Mutating a minibinder against a cyanobacterial lysozyme

The target is a lysozyme from Cyanophyceae, possibly a single domain of it: MAELSLTALQDTVIKRFTIDSTDIDNPGEKFDLEKGEKIGINWYRPAAKNHWEFELKSPHGGFFNWYVFQPHVQINDPTPAHTEASGSKQVMAFLDAIAWPEGTDKSVGDGVRTGYNIMFTGRTFSSFADHPRRVICSGGLCSDAAGRYQFLSKTWDGVAKKLGLKDFSPSNQDKAAIQLIKQRGALDEIEKGKIRAACDILSWEWASLPPGRYGQPTVTYEKMEQLFKQAGGVLG

The starting binder is: SEDEEFKRHFDQAKKNYKRRVRKFKANLENMTEEDLADLRDLEQAMHSVRKDYVDEFGPPEGDEDDWNQ

The two are predicted to dock like this:
């Protein structure tokens, strides 16, 4: 199986920061990557100013964590896209609408689902044998959310036990998300295309859904309806 | 007690969250994509802490109102 890597599409600079390489004075904080050069990485995520943040498999100059301008590279992510549906057209459309604001899948409506290998802050993971259970912290606030629908490990364990799920595969992630929807009583609203009502119920499960239960702006109800329709759902 | 310590941790995390989110609330109409991503991460982290609390003790009293004020 191919490993996670990135390939330079043109000569570029790998940097410790997302600023222009000419603004980085310390030569130990940047290095060149020639067109066609491939390097192995442990994970990647989007970063500021159209960069990828990533972790090298082998350190350069003592550092593992680096940035590169996204247009200069191709990420070779071996994680297969997922095309099987685990539920109705309506519920799968709603799952697609969730994945967008959760930051795991920005491609809505083509019947091809990605983002099952993403954990908190957008980093990737490589094994679907179990929830990755990696706690990541930012400023003293931490999460181990993982997968297309950003399951907390405790939430995953409860649903996996209830459904008898044996791994963290894309199919099982979909089944778990559908079960969470059922448990909160929102499945009927989604089937009827009542997306605003579904969001009101499910914003307690998924922080990114309107109205925003944490006192901050979120994706609007209107945006959720647009995503749902784009994913093939029918509003009621 | 361990229960009291856990509840104090939750209260401190909530306090930290509110402090960090204040800059976003002060400039809602001018938030960049980066600001929105940072806020999403902050929301997800606080959501994680809250679910741990709710799983152990149930919803804290007045919890819903605290987040929307």
């Amino acid at each position: 199986m191919a490993e996670l890597s990135l390939t330079a599409l043109q000569d570029t600079v790998i940097k410790r920061f997302t600023i222009d390489s000419t603004d980085i004075d310390n030569p130990g904080e940047k290095f060149d990557l020639e067109k066609g050069e491939k390097i192995g990485i442990n994970w990647y995520r989007p970063a500021a100013k159209n960069h990828w943040e990533f972790e090298l498999k082998s350190p350069h100059g003592g550092f593992f964590n680096w940035y590169v301008f996204q247009p200069h590279v191709q990420i070779n992510d071996p994680t297969p896209a997922h095309t099987e549906a685990s539920g109705s057209k309506q519920v799968m459309a709603f799952l697609d609408a969730i994945a967008w604001p959760e930051g795991t899948d920005k491609s809505v409506g083509d019947g091809v689902r990605t983002g099952y290998n993403i954990m908190f802050t957008g980093r990737t993971f490589s094994s679907f044998a179990d929830h990755p259970r990696r706690v990541i912290c930012s400023g003293g606030l931490c999460s181990d959310a993982a997968g297309r629908y950003q399951f907390l490990s405790k939430t995953w364990d409860g649903v996996a036990k209830k459904l008898g799920l044996k791994d963290f595969s894309p199919s099982n992630q979909d089944k778990a998300a559908i079960q969470l929807i059922k448990q909160r009583g929102a499945l009927d609203e989604i089937e009827k295309g009542k997306i605003r009502a579904a969001c009101d119920i499910l914003s307690w499960e998924w922080a990114s859904l309107p109205p925003g239960r944490y006192g901050q702006p979120t994706v609007t109800y209107e945006k959720m309806e647009q995503l749902f329709k784009q994913a093939g759902g029918v509003l009621g | 007690s361990e229960d009291e310590e856990f509840k104090r941790h939750f209260d401190q995390a909530k306090k930290n969250y509110k402090r960090r989110v204040r800059k976003f609330k002060a400039n809602l109409e001018n938030m960049t994509e980066e600001d929105l991503a940072d806020l999403r991460d902050l929301e997800q982290a606080m959501h994680s802490v809250r679910k741990d609390y709710v799983d152990e003790f149930g919803p804290p009293e007045g919890d819903e109102d605290d987040w929307n004020q």

All structures and outcomes here come from computed predictions, not from measurements of binding.

The starting binder is the first incumbent, the design that a variant must beat. D55H changes an aspartate in its second helix that only grazes target K154. With this mutation, the binder is predicted to bind far more loosely, and the incumbent stays. The variant cannot be placed reliably on the target. So slight a contact hardly explains the loss, though a negative charge near the lysine may matter.

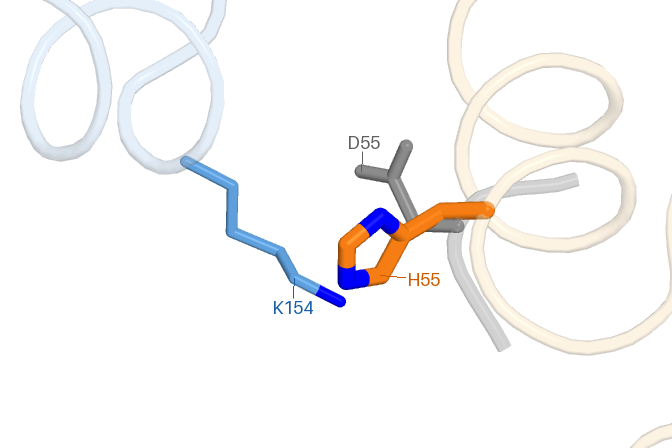
D55H is overlaid on the incumbent's pose near target K154, with the old side chain gray, the new one orange and the target blue. Dashes in these pictures mark polar contacts in a single prediction; the text follows the consensus of the predictions, so the two can differ.

A45Y/S48Y enlarges two small residues of the second helix. Binder A45 rests against target F120, L141 and C142, while binder S48 hydrogen-bonds to target S143 and touches L152. The pair is a large setback for predicted binding and is dropped. No dependable pose emerges. There is probably too little room for one or both tyrosine rings.

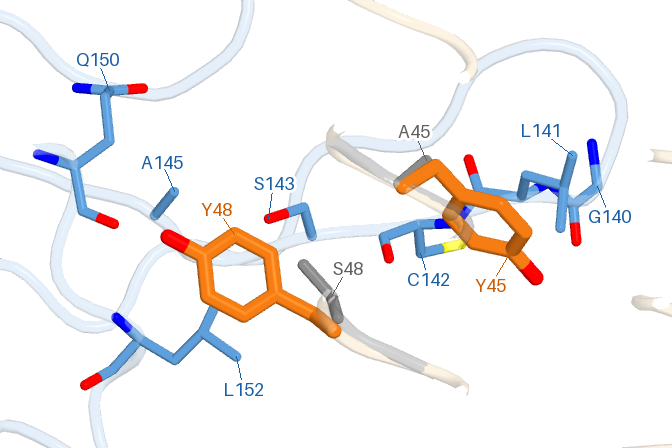
A45Y/S48Y is overlaid on the incumbent's pose beside target L141, C142, S143 and L152.

D41T/Q44L alters two binder residues that lie against target F120, with D41 also touching target T121 and Q44 touching target A145. The short version: likely far worse binding, so neither is kept. The new contacts are uncertain. Leucine might seem a natural partner for phenylalanine, but the polar groups being replaced may suit this site better.

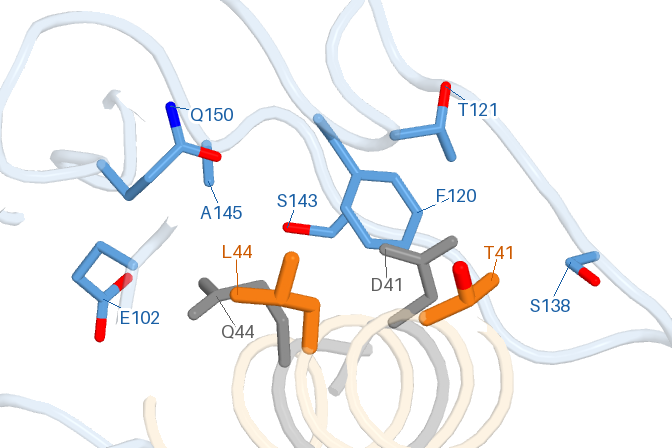
D41T/Q44L is overlaid on the incumbent's pose near target F120, T121, S143 and A145.

D41S/S48N shortens the binder residue beside target F120 and T121 and lengthens the one beside target S143 and L152. The variant is computed to bind far less strongly than the incumbent and is set aside. Its position on the target is unresolved. Asparagine, like tyrosine, may crowd position 48, although losing the aspartate could equally be responsible.

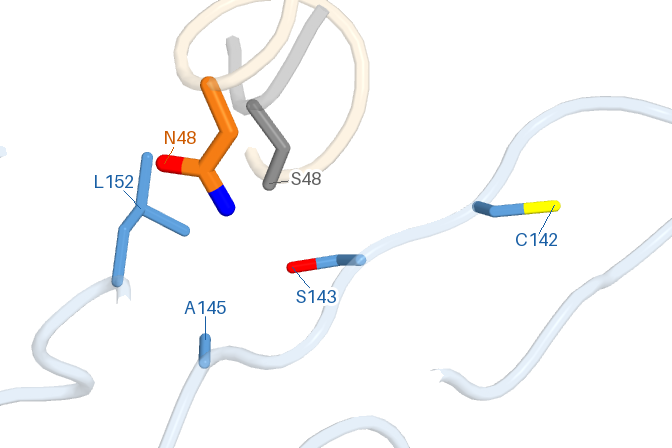
S48N is overlaid on the incumbent's pose among target C142, S143, A145 and L152.

L39F/E64A spans two helices. Binder L39 lies against target Q216 and P217, and binder E64, in the third helix, touches target W204 and forms a salt bridge with R213. Swapping in the pair is expected to leave a weaker binder, so the incumbent stands. Without a trustworthy pose, a poorly fitting ring and a lost charge pair are both plausible causes.

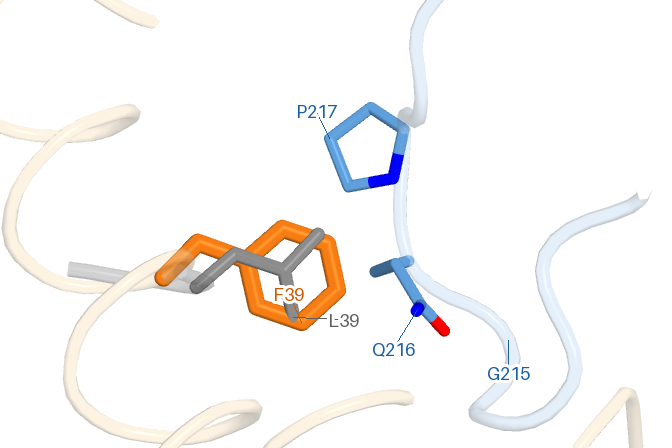
L39F is shown with target G215, Q216 and P217.

A13V/N68R changes two binder residues at the margins: A13, in the first helix, brushes target L141, and N68, in the third, brushes target G212 and G215. Once both are in place, the binder is predicted to hold the target far more loosely, and they are discarded. The variant has no clear pose, and the faint original contacts do not explain the result.

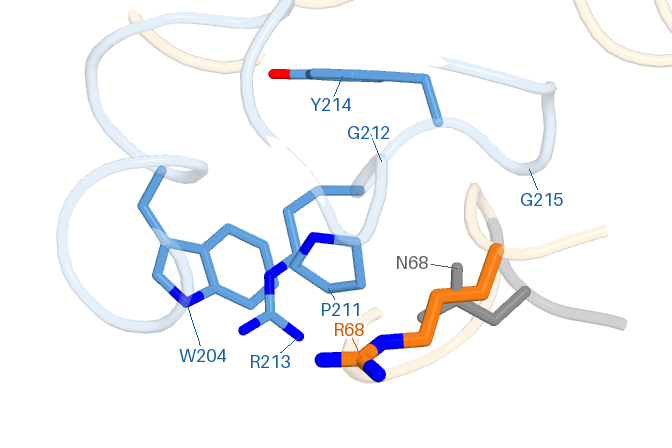
N68R is overlaid on the incumbent's pose near target W204, G212, R213 and G215.

Y17L/W67S removes two aromatic binder residues from one target loop. Y17 leans on target Y214 and hydrogen-bonds to its backbone and to Q216. Binder W67 lies against target R213 and Y214 and shares a backbone hydrogen bond with G215. The pair is a major setback for modelled binding and is not kept. No reliable placement is found, perhaps because the smaller side chains cannot cover target Y214 as the rings do.

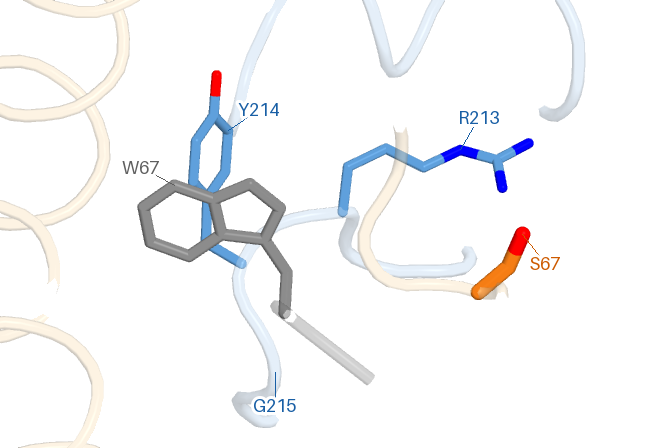
W67S is overlaid on the incumbent's pose beside target R213, Y214 and G215.

M46I replaces a second-helix methionine that also touches target Y214. In short, binding is likely worse, and methionine stays. The isoleucine's contacts cannot be assigned with confidence. Both residues are hydrophobic, so shape is the probable issue: isoleucine branches next to the backbone and lacks methionine's flexible reach.

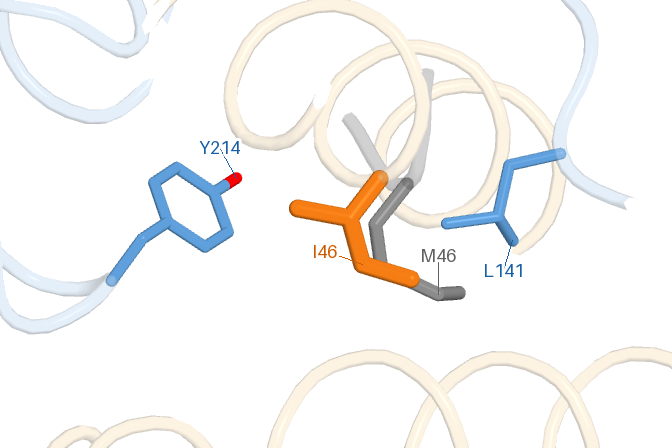
M46I is shown with target L141 and Y214.

R40Q/N68D makes the binder more negative. Its R40 hydrogen-bonds to the backbone of target P101 and touches E102, but sits near the like charge of K106. Binder N68 scarcely reaches the target. The variant is predicted to bind much less strongly than the incumbent and is rejected. Its pose is uncertain, but the arginine's contacts may outweigh any repulsion, or the new aspartate may carry its own cost.

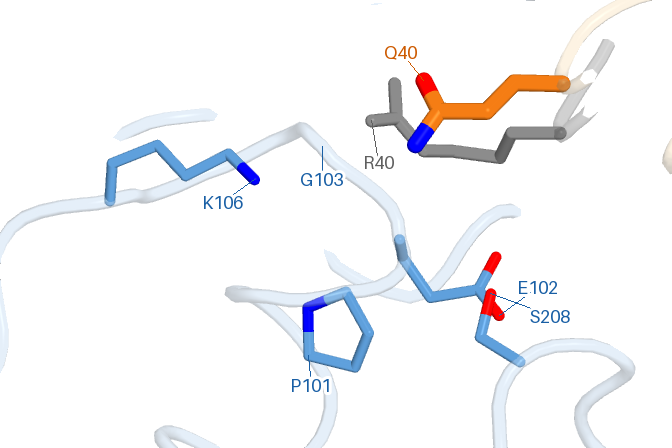
R40Q is shown with target P101, E102, G103 and K106.

K51Q neutralizes a binder lysine that touches target L152, hydrogen-bonds to T155 and forms a salt bridge with E205, close to the positive R184. Swapping in glutamine is expected to make a far weaker binder, so lysine remains. No convincing pose results. The lysine's charge, its long hydrocarbon stem, or both presumably contribute something that glutamine cannot.

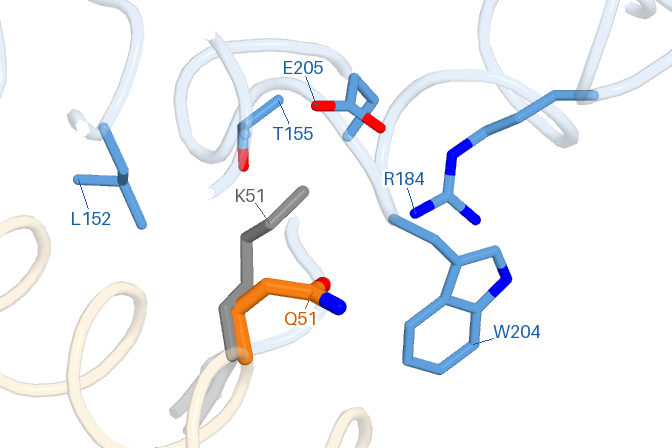
K51Q is overlaid on the incumbent's pose among target L152, T155, R184 and E205.

E43T shortens a second-helix glutamate that touches and hydrogen-bonds to target Q216. With threonine there, the binder is predicted to bind far more tightly, and this variant becomes the incumbent. Binder T43 nestles against both Y214 and Q216 of the target. Elsewhere, binder K25 gains contact with target P217, and the hydrogen bond from binder R40 moves from the backbone of target P101 to that of E102. Binder S48 and K51 lose their hydrogen bonds to target S143 and T155. A compact, uncharged side chain probably fits beside the tyrosine better than a carboxylate, which is costly to strip of water. Predicted binding can thus improve even as hydrogen bonds disappear.

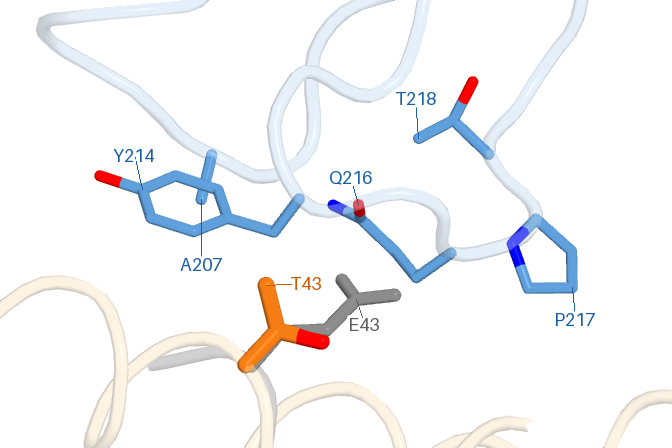
E43T is shown with target A207, Y214, Q216 and P217.

H47M/W67V replaces two binder rings that touch target Y214. H47 also hydrogen-bonds to that tyrosine and to the backbone of target E205. Introduced into the new incumbent, the pair is a large setback for predicted binding and is dropped. Binder M47 touches target A207 and Y214 without either hydrogen bond, and binder V67 makes no lasting contact. Binder Y17 also loses its bond to the target backbone. New packing by binder Y17, T43 and D63 apparently cannot make up for these losses, though the two mutations' shares are unknown.

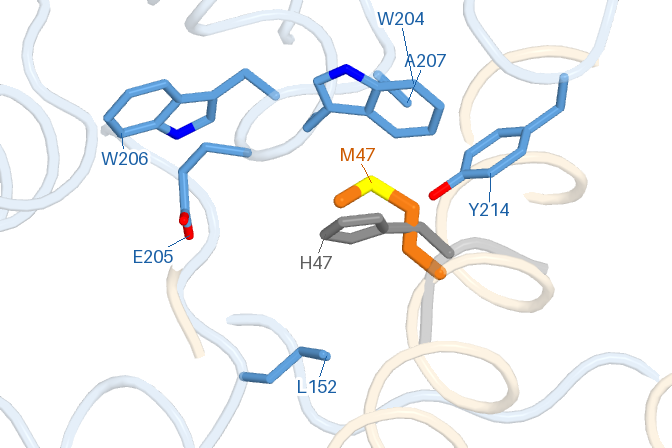
H47M is shown with target W204, E205, A207 and Y214.

L36W/V49L enlarges two second-helix residues, neither in steady contact with the target. The short version: likely better binding, and both mutations join E43T in the incumbent. Binder W36 now reaches target P217 and T218, while binder L49 still makes no regular contact. Aromatic rings stack well on proline, which makes the tryptophan an appealing explanation, but leucine could also help by stabilizing the helix. The gain belongs to the pair.

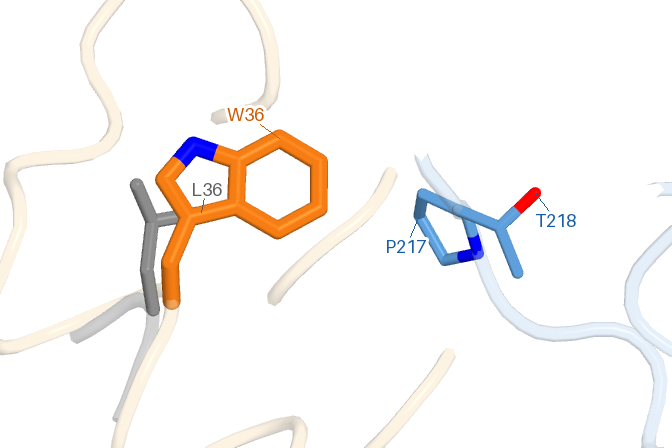
L36W is shown with target P217 and T218.

D41T/W67D changes the binder aspartate lying against target F120 and T121 and the binder tryptophan lying against target Y214. The variant is computed to bind less strongly than the incumbent and is not adopted. Binder T41 keeps only target F120, and binder D67 has no stable partner on the target. Binder T43 trades target Y214 for A207, and binder E34 leaves target A48. Thinner packing at either mutated site could account for the decline.

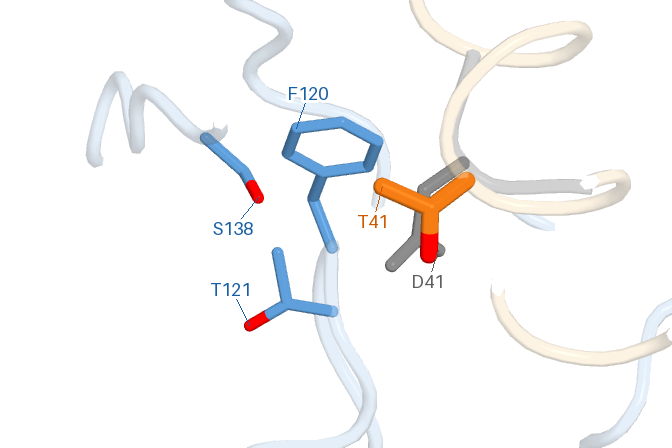
D41T is shown with target F120, T121 and S138.

Y17F removes the hydroxyl from the binder tyrosine that rests on target Y214 and hydrogen-bonds to its backbone. Swapping in phenylalanine is predicted to leave about as good a binder, so the incumbent is unchanged. Binder F17 keeps the ring contact without the hydrogen bond, while binder T43 loses touch with target Y214. The hydroxyl therefore seems dispensable.

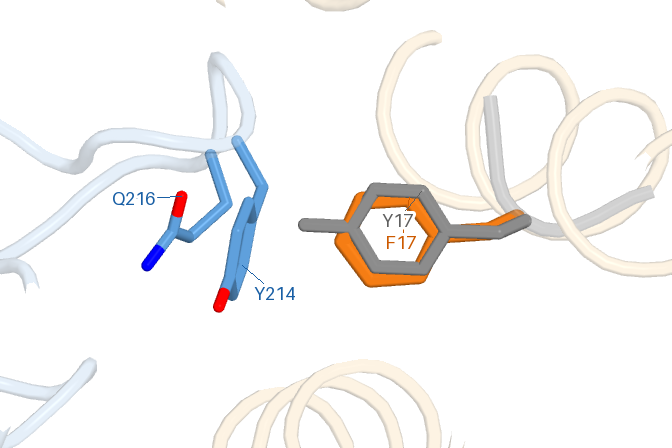
Y17F is shown with target Y214 and Q216.

The best design overall carries L36W/E43T/V49L, has a confidently modelled interface, and is predicted to bind far better than the start: SEDEEFKRHFDQAKKNYKRRVRKFKANLENMTEEDWADLRDLTQAMHSLRKDYVDEFGPPEGDEDDWNQ

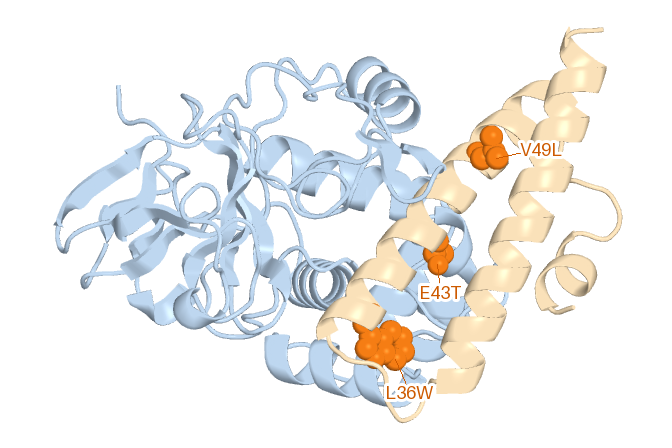
The whole final complex is shown with the target pale blue, the binder pale orange and the side chains changed by L36W/E43T/V49L as orange spheres.

Against this target, the predictions favor a binder that surrounds the target loop from Y214 to T218. That means a compact, uncharged residue at binder position 43, the one improvement traced to a single mutation, with methionine rather than isoleucine at 46 and either tyrosine or phenylalanine at 17. Binder W36, against target P217, is favored together with L49. The hydrogen-bonding H47 and the broad ring of W67 also look worth keeping, though neither is changed alone.

Along the rest of the binder's second helix, the predictions favor small residues at 45 and 48 and the existing polar R40, D41 and Q44, again on evidence from paired mutations. Single mutations support binder K51, against target L152, and binder D55, which joins D52 in salt bridges to target K154 in the final model. The changes to avoid appear to be adding bulk where the helix lies close to the target, removing rings from around target Y214, placing glutamate at 43, and giving up the charged side chains at 51 and 55.